Mutating an antibody Fv against the glycine cleavage H-protein

This site on the glycine cleavage H-protein from Lactobacillaceae poses a mixed chemical problem. Small nonpolar residues lie among acidic and basic side chains, so a binder must cover a modest hydrophobic surface while accommodating charges that are otherwise content in water. Every structure and binding outcome described here is computed rather than measured.

Target sequence: MATKNTYFWTKQQADGTIRVGLNDQGRDDLGQVSFIDLPAVGTELTVGGKFISLEAEKAVTDLESPVAGTIVAVNEQLADQPEALSSSDDQQNWIVAVK

Starting Fv: VH: EVQLQESGPSLVKPSQTLSLTCSVTGDSLTSDFWSWIRKFPGNKLEYMGYIVDPEHLHYHPSLKSRISITRDTSKNQHYLQLSSVTTEDTATYYCANGILEYWGEGTLVTVSA VL: DIVLTQSPATLSVTPGDSVSLSCRASQSVSSYLHWYQQKSHESPRLLIKYATELESGIPSRFSGSGSGTDFTLSINSVETEDFGMYFCQQNQRTPWTFGGGTKLEIK

In silico complex, binder last:
């Protein structure tokens, strides 16, 4: 049975932003991430538009955005420590905040 | 269309605080990002920082001890404060919106005794 | 900090010439590289965003190419209104930085 791959969790924050991070399905399907092409603060996202590119154990892939809006924060730790995406802790595996 | 205009003193003495205001007029803003940039003599541009809201801002590390960027949404204004200025802070100061799509006209600030 | 090195510092051309301006980054900025024009006594104007995307209202004689560390702004058939300063700017990593500029001047 084919599963529908939505690789991102989204969570509304008290400050009015939506946080986006890698979910369990994404970690399972991709394996350990070795490189992420992080988007820049200020980038406009559209639902289904380009979001990030990943290099991981099981795939090299471009992934589409689950949300629309402007990126107001980026987890810049991921540029040097992309393995944080392999954690199930949302404080480690978040990627952007969008407003 | 959106129009941005910087205002403030054109001459500031060393050790004082430089204070500038960015006023926005015209149609609705296209982005919540408000930036300050300066251009030194010799055509060198420096990105100073941005604000979206008090919880989402960034300052250039070399300025972080002296800079404050704030906003007043009710007046549609954004502010730059740069403390402890020296002659090396002499520059044309610009405000900008978004990923620098819209720029103000710029205001020359000279730091001189 | 990511250093952007623009070359040449000055480029002298005759209207009608086609030119290329270089911007090189000290580390990859992916496609987060933007090009600006600044004429005397004017504010900077965005020409190209995200390395290759022509900003609305900019003439099609302007184009951008490159990714990663090596970027080019091309002007096909320079017109007299094109003379001025050209800057590249990256916004992938804080602090955001500008290149030192290329002056395009009439020969």
């Amino acid at each position: 049975m084919a599963t529908k791959n939505t690789y991102f969790w989204t969570k509304q924050q008290a400050d009015g932003t939506i946080r986006v991070g890698l979910n369990d399905q994404g970690r399972d399907d991709l394996g350990q991430v070795s490189f992420i092409d992080l988007p820049a603060v200020g980038t406009e996202l559209t639902v289904g538009g380009k979001f990030i590119s990943l290099e991981a154990e099981k795939a090299v892939t471009d992934l589409e955005s689950p949300v629309a809006g402007t990126i107001v924060a980026v987890n810049e730790q991921l540029a040097d420590q992309p393995e944080a995406l392999s954690s199930s802790d949302d404080q480690q595996n978040w990627i952007v905040a969008v407003k | 269309e959106v129009q941005l205009q910087e205002s403030g003193p054109s001459l500031v003495k060393p050790s004082q605080t430089l204070s500038l205001t960015c006023s926005v007029t015209g149609d609705s803003l296209t982005s919540d990002f408000w930036s300050w940039i300066r251009k030194f003599p010799g055509n060198k541009l420096e990105y100073m920082g941005y604000i979206v809201d008090p919880e989402h801002l960034h300052y250039h590390p070399s300025l972080k001890s002296r800079i404050s960027i704030t906003r007043d949404t009710s007046k549609n204004q954004h502010y730059l404060q740069l403390s402890s200025v020296t002659t090396e802070d002499t520059a044309t100061y610009y405000c900008a919106n978004g990923i620098l799509e819209y720029w103000g006209e710029g205001t020359l600030v000279t730091v001189s005794a | 900090d990511i250093v952007l090195t623009q070359s040449p510092a000055t480029l002298s051309v005759t209207p009608g010439d086609s030119v290329s301006l270089s911007c090189r980054a000290s580390q990859s900025v992916s496609s987060y590289l933007h090009w600006y024009q600044q004429k005397s006594h004017e504010s900077p104007r965005l020409l190209i965003k995200y390395a290759t995307e022509l900003e609305s209202g900019i003439p099609s004689r302007f184009s951008g190419s490159g990714s990663g560390t090596d970027f080019t702004l091309s002007i096909n058939s320079v017109e007299t209104e094109d003379f001025g300063m050209y800057f590249c700017q990256q916004n992938q990593r804080t602090p955001w930085t500008f290149g030192g500029g290329t002056k395009l001047e009439i020969k």

Binder residues are marked heavy or light, and all others belong to the target. Numbering runs sequentially along each chain, not by an antibody scheme. Each trial is made from the best design so far, called the parent, and compared with it.

Trial 1. Heavy Y50I, light Y50T and light W96M replace three aromatics. Heavy Y50 and light W96 rest against target V41, while light Y50 grazes G42 and T43. Is this variant at least as good as the parent? Prediction: No, it falls far short. No reliable binding mode emerges. Uncovering V41 is a plausible cause, but the three effects cannot be separated.

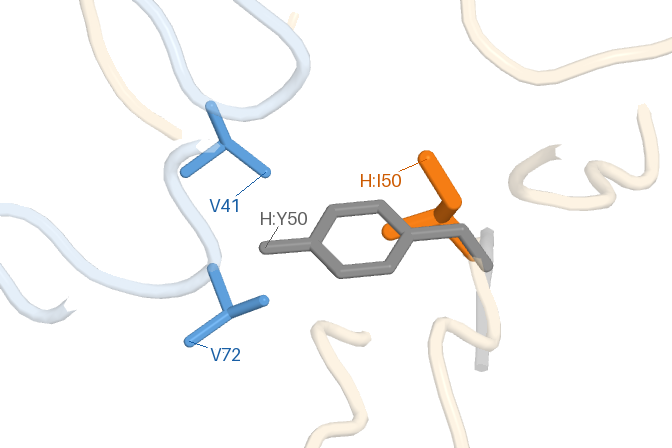
Heavy Y50I is shown with the old side chain in gray, the new one in orange, and target V41 and V72 in blue. These views use one predicted model apiece and draw its polar contacts as dashes; a bond that most other predictions lack is treated as absent in the text.

Trial 2. Light Y32W enlarges a CDR-L1 ring that lies against target P39 and A40. Does it weaken binding? Prediction: Yes, severely. The Fv can no longer be placed with confidence, perhaps because the indole is too bulky to sit where the tyrosine does.

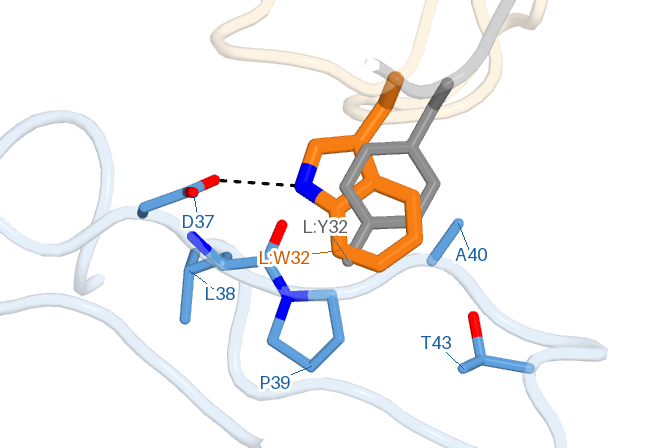
Light Y32W is shown with target D37, P39 and A40.

Trial 3. Heavy I99H changes the CDR-H3 residue that meets target G42. Does it bring stronger binding? Prediction: No, binding weakens greatly. The modelled complex is too uncertain to reveal new contacts. A polar ring may be a poor substitute for an aliphatic side chain so close to the target backbone.

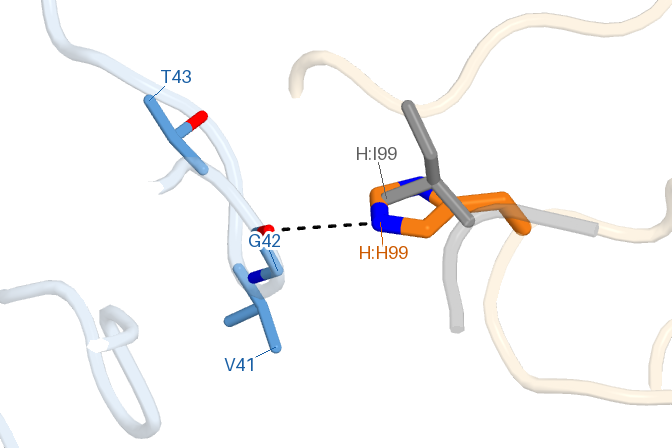
Heavy I99H appears beside target V41, G42 and T43.

Trial 4. Heavy H56Y replaces a CDR-H2 histidine that hydrogen-bonds to target D15 and presses against D15 and V72. Is this a gain-of-binding variant? Prediction: Yes, it gains binding and becomes the parent. The tyrosine hydrogen-bonds to T17 and covers V72 and A73, while light N91 gains a hydrogen bond to the V41 backbone. The larger ring probably reaches more of the nonpolar strand while still offering a polar tip.

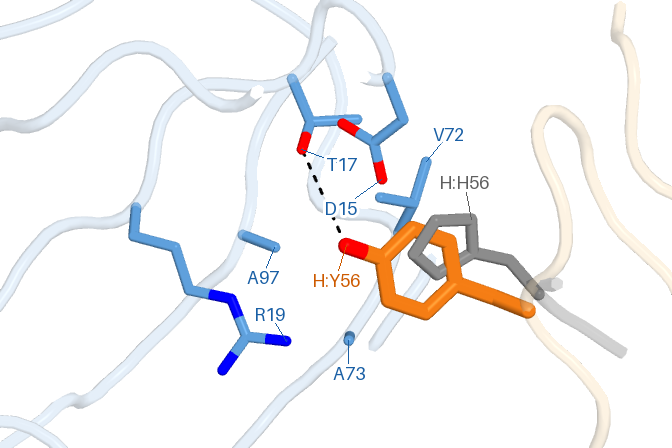
Heavy H56Y is shown among target D15, T17, V72 and A73.

Trial 5. Heavy I99V trims one carbon from the side chain touching target G42. Good idea or bad idea for binding? Prediction: Neither, really. Binding holds about steady, and the parent stays. Valine still reaches G42, which, together with the histidine result, suggests that aliphatic character matters more here than exact length.

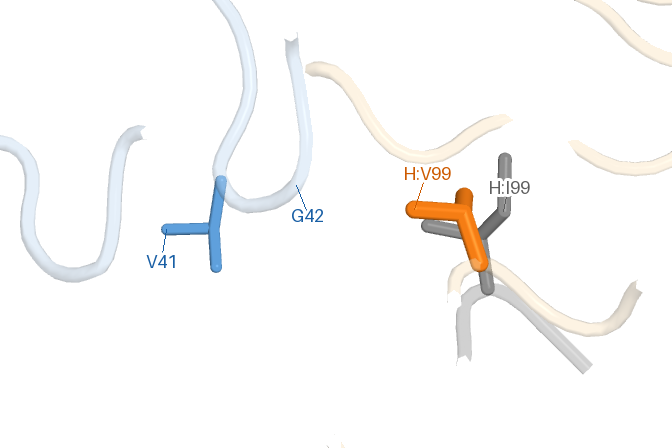
Heavy I99V appears with target V41 and G42.

Trial 6. Heavy Y50K puts lysine in place of the CDR-H2 ring resting on target V41. Does the variant at least match the parent? Prediction: No, it falls well below that bar. It finds no dependable orientation on the target. A flexible, charged side chain is probably a poor cover for valine, which offers nothing to offset a buried charge.

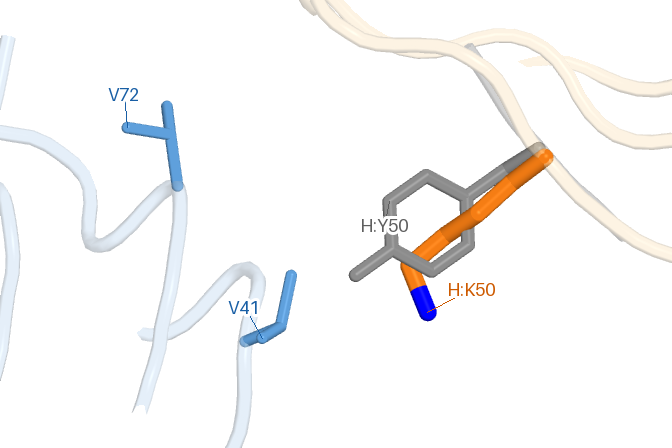
Heavy Y50K is laid onto the parent's pose beside target V41 and V72.

Trial 7. Light T94H alters a CDR-L3 threonine that sits against target E76 and hydrogen-bonds to it through both side chain and backbone. Does it weaken binding? Prediction: No, binding looks unaffected, and the parent is retained. Histidine keeps contact and a side-chain hydrogen bond with E76, though the backbone bond goes and light R93 leaves A79. Either polar residue appears to serve.

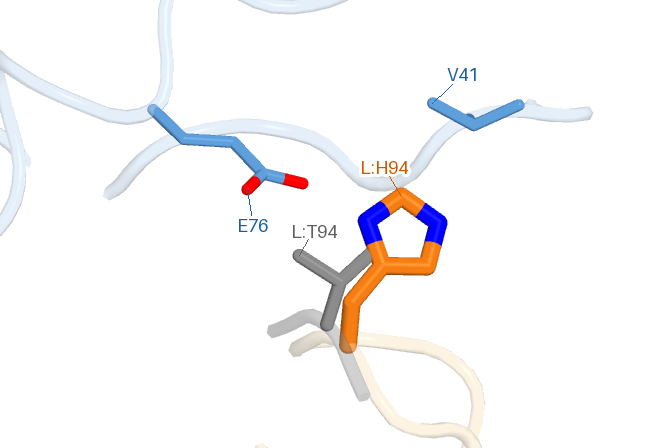
Light T94H is shown with target V41 and E76.

Trial 8. Heavy Y50G, light Y32F and light N91T come together. The original residues respectively touch target V41, lie against P39 and A40, and hydrogen-bond to the V41 backbone. Does stronger binding result? Prediction: No, binding is much weaker. No trustworthy complex is obtained. All three mutations affect the hold on one target loop, and although removing the heavy Y50 ring is a likely contributor, none can be singled out.

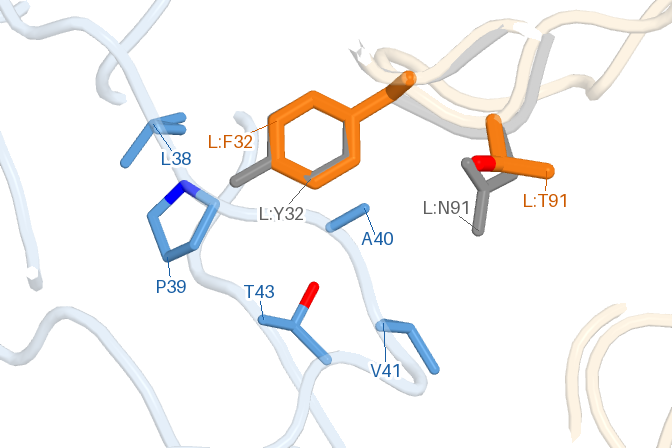
Light Y32F and light N91T are laid onto the parent's pose near target P39, A40 and V41.

Trial 9. Light Y32W returns, now in a parent carrying heavy H56Y, where light Y32 still contacts target P39 and A40. Should it count as a gain-of-binding variant? Prediction: No, it loses a great deal of binding. Its placement is again uncertain, suggesting that the heavy-chain improvement cannot compensate for a poorly fitting ring here.

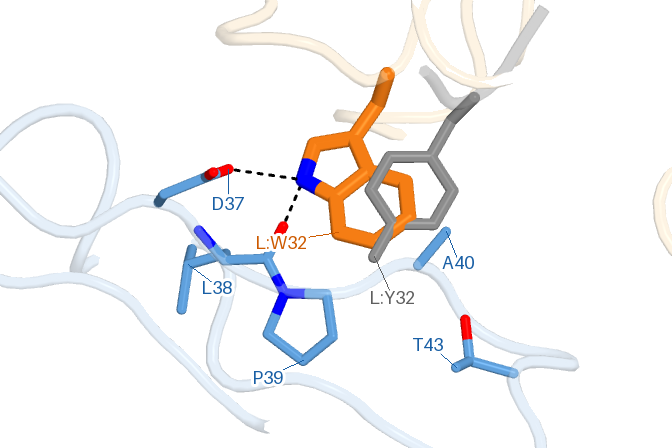
Light Y32W appears near target L38, P39, A40 and T43.

Trial 10. Light S31E, light Y50R and light Q92K add three charges. Light S31 has no consistent contact, light Y50 brushes target G42 and T43, and light Q92 hydrogen-bonds to D37 and the L38 backbone. Good idea or bad idea? Prediction: Good idea. Computed affinity rises, and all three are carried forward. Light E31 forms a salt bridge with target K50, and light K92 forms one with D37 while keeping the L38 bond. Light R50 has no regular partner. Complementary charge probably explains the gain, though no single mutation can take the credit.

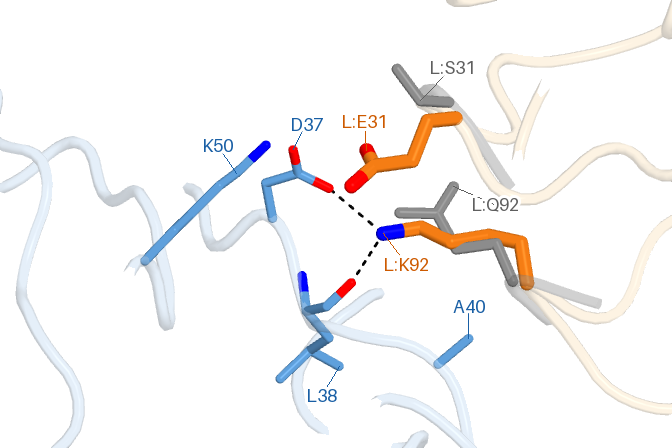
Light Q92K and light S31E are shown with target D37, L38 and K50.

Trial 11. Heavy F33L removes a CDR-H1 ring spanning target V41, G42 and V72. Is the variant at least as good as the parent? Prediction: Yes, it roughly matches it, but is not carried forward. Leucine only skims V41, so the contacts do not explain why binding holds up.

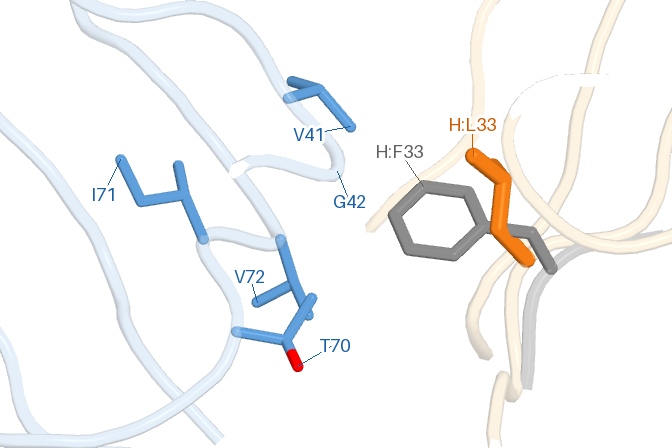
Heavy F33L appears with target V41, G42, T70 and V72.

Trial 12. Heavy E101G removes a CDR-H3 side chain that has no lasting contact with the target. Does it weaken binding? Prediction: No, it strengthens it, and this variant becomes the parent. Glycine makes no steady contact either, although heavy P54 now meets target K99. The effect seems indirect, perhaps through altered loop shape or less negative charge near an acidic target.

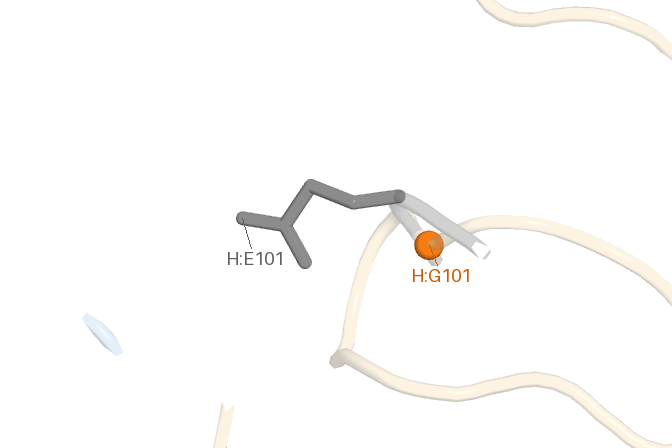
Heavy E101G is shown with no target residue close enough to draw.

Trial 13. Heavy V52R places arginine where a CDR-H2 valine meets target V72. Does it bind more strongly than the parent? Prediction: No, binding weakens sharply. Arginine touches V72 and K99, but K99 loses its salt bridge with heavy D32 and its backbone hydrogen bond with heavy D53, and heavy P54 leaves D15. Extra bulk and a positive charge beside the target lysine probably disrupt this network.

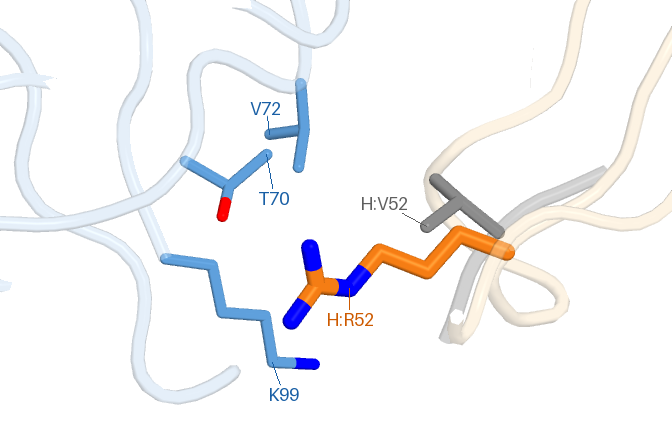
Heavy V52R is shown near target T70, V72 and K99.

Trial 14. Heavy F33I, heavy Y50F and light R50A are combined. In the parent, heavy F33 covers target V41, G42, T70 and V72, heavy Y50 meets V41, and light R50 grazes T43. Is this a gain-of-binding variant? Prediction: No, the loss is large. Heavy F50 still meets V41, but heavy I33 only brushes G42 and light A50 has no steady partner. The light E31 salt bridge and light N91 hydrogen bond also vanish. The Fv may sit differently, but the responsible mutation is unclear.

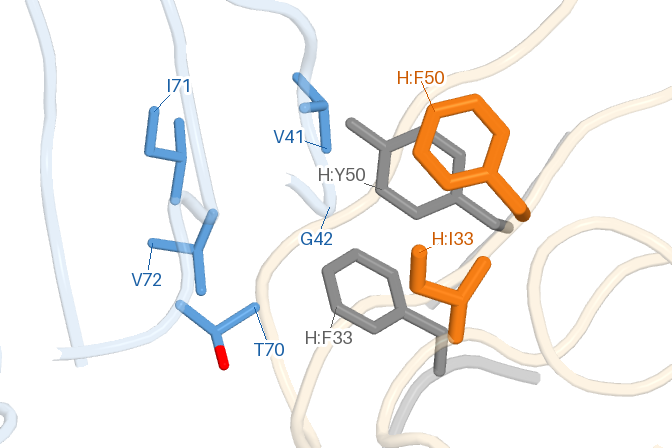
Heavy F33I and heavy Y50F appear with target V41, G42, T70 and V72.

Trial 15. Heavy D53P changes a CDR-H2 residue that makes a backbone hydrogen bond to target K99. Good idea or bad idea for binding? Prediction: Bad idea; binding drops. That bond survives, heavy Y50 gains one to the V72 backbone, and heavy I99 reaches V41. However, heavy P54 parts from T17 and K99, and heavy Y56 loses a hydrogen bond that it makes to D15 in the parent. Two consecutive prolines may constrain the loop unfavorably.

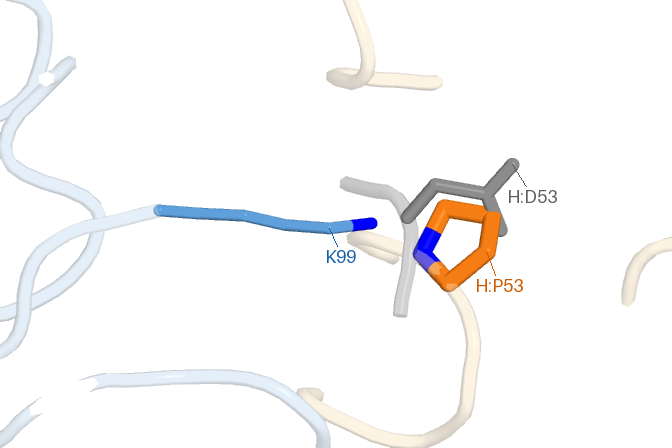
Heavy D53P is shown beside target K99.

Trial 16. Light Y32K swaps the ring on target P39 and A40 for lysine. Does the variant clear the bar set by the parent? Prediction: No, it misses by a wide margin. Lysine keeps both contacts and adds a salt bridge to D37, but light S30, light E31 and light N91 lose their respective links to target D37, K50 and V41. The tyrosine's shape may hold these neighbors in register, a role one new ion pair seems unable to replace.

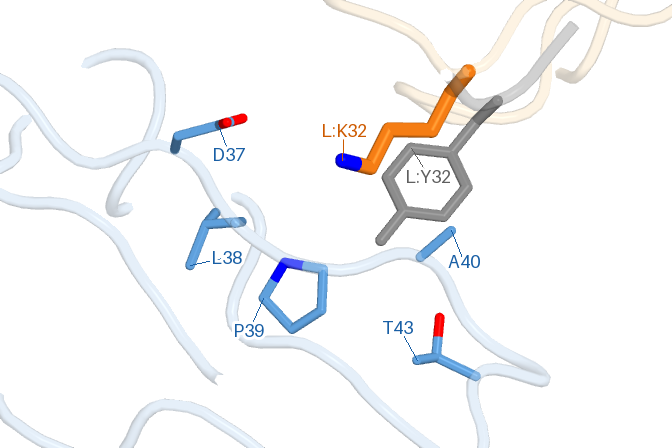
Light Y32K appears with target D37, P39 and A40.

Trial 17. Light K92Y replaces the CDR-L3 lysine that pairs with target D37 and hydrogen-bonds to the L38 backbone. Does it weaken binding? Prediction: Yes, it does. Tyrosine makes neither interaction and only grazes L38, E76 and A79. Heavy D53, heavy Y56 and light E31 also lose their respective links to target K99, D15 and K50. A flexible hydrogen-bond donor, as both lysine and glutamine are, seems to suit this spot better than a ring.

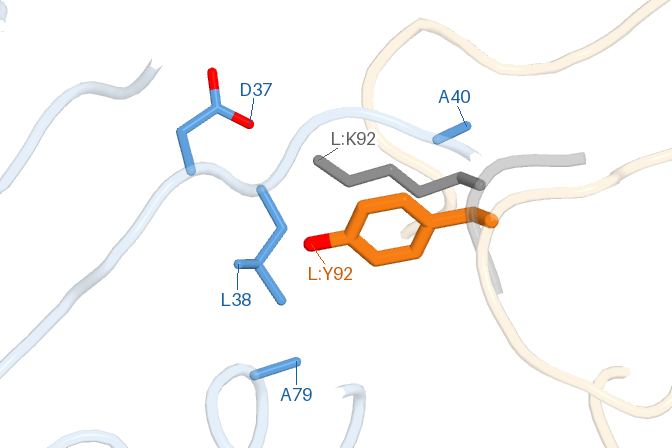
Light K92Y is shown with target D37, L38 and A79.

The best design overall comes from trial 12 and carries heavy H56Y, heavy E101G, light S31E, light Y50R and light Q92K. It is predicted to bind far better than the starting Fv, with a confidently modelled interface.

Final Fv: VH: EVQLQESGPSLVKPSQTLSLTCSVTGDSLTSDFWSWIRKFPGNKLEYMGYIVDPEYLHYHPSLKSRISITRDTSKNQHYLQLSSVTTEDTATYYCANGILGYWGEGTLVTVSA VL: DIVLTQSPATLSVTPGDSVSLSCRASQSVSEYLHWYQQKSHESPRLLIKRATELESGIPSRFSGSGSGTDFTLSINSVETEDFGMYFCQQNKRTPWTFGGGTKLEIK

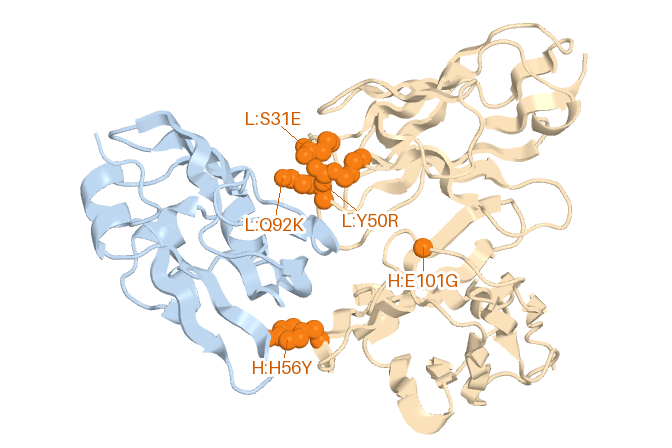
The whole final complex shows the target in pale blue and the binder in pale orange, with side chains that differ from the start as orange spheres.

What does this target want from a binder? The predictions favor a nonpolar center over target P39 to G42 and V72. That means tyrosine at light 32 and heavy 50, a compact aliphatic residue at heavy 52 and heavy 99, and tyrosine at heavy 56 to reach T17 and A73. Light N91 and light W96 also hold V41, though neither is tested alone.

Around that center, the predictions favor matched charges: light E31 with target K50, light K92 with D37, heavy D32 with K99, and light R93 with E76 and D80. They also prefer glycine to glutamate at heavy 101, and tolerate leucine at heavy 33 and histidine at light 94. They argue against positive charges at heavy 50, heavy 52 and light 32, tryptophan at light 32, histidine at heavy 99, tyrosine at light 92 and proline at heavy 53.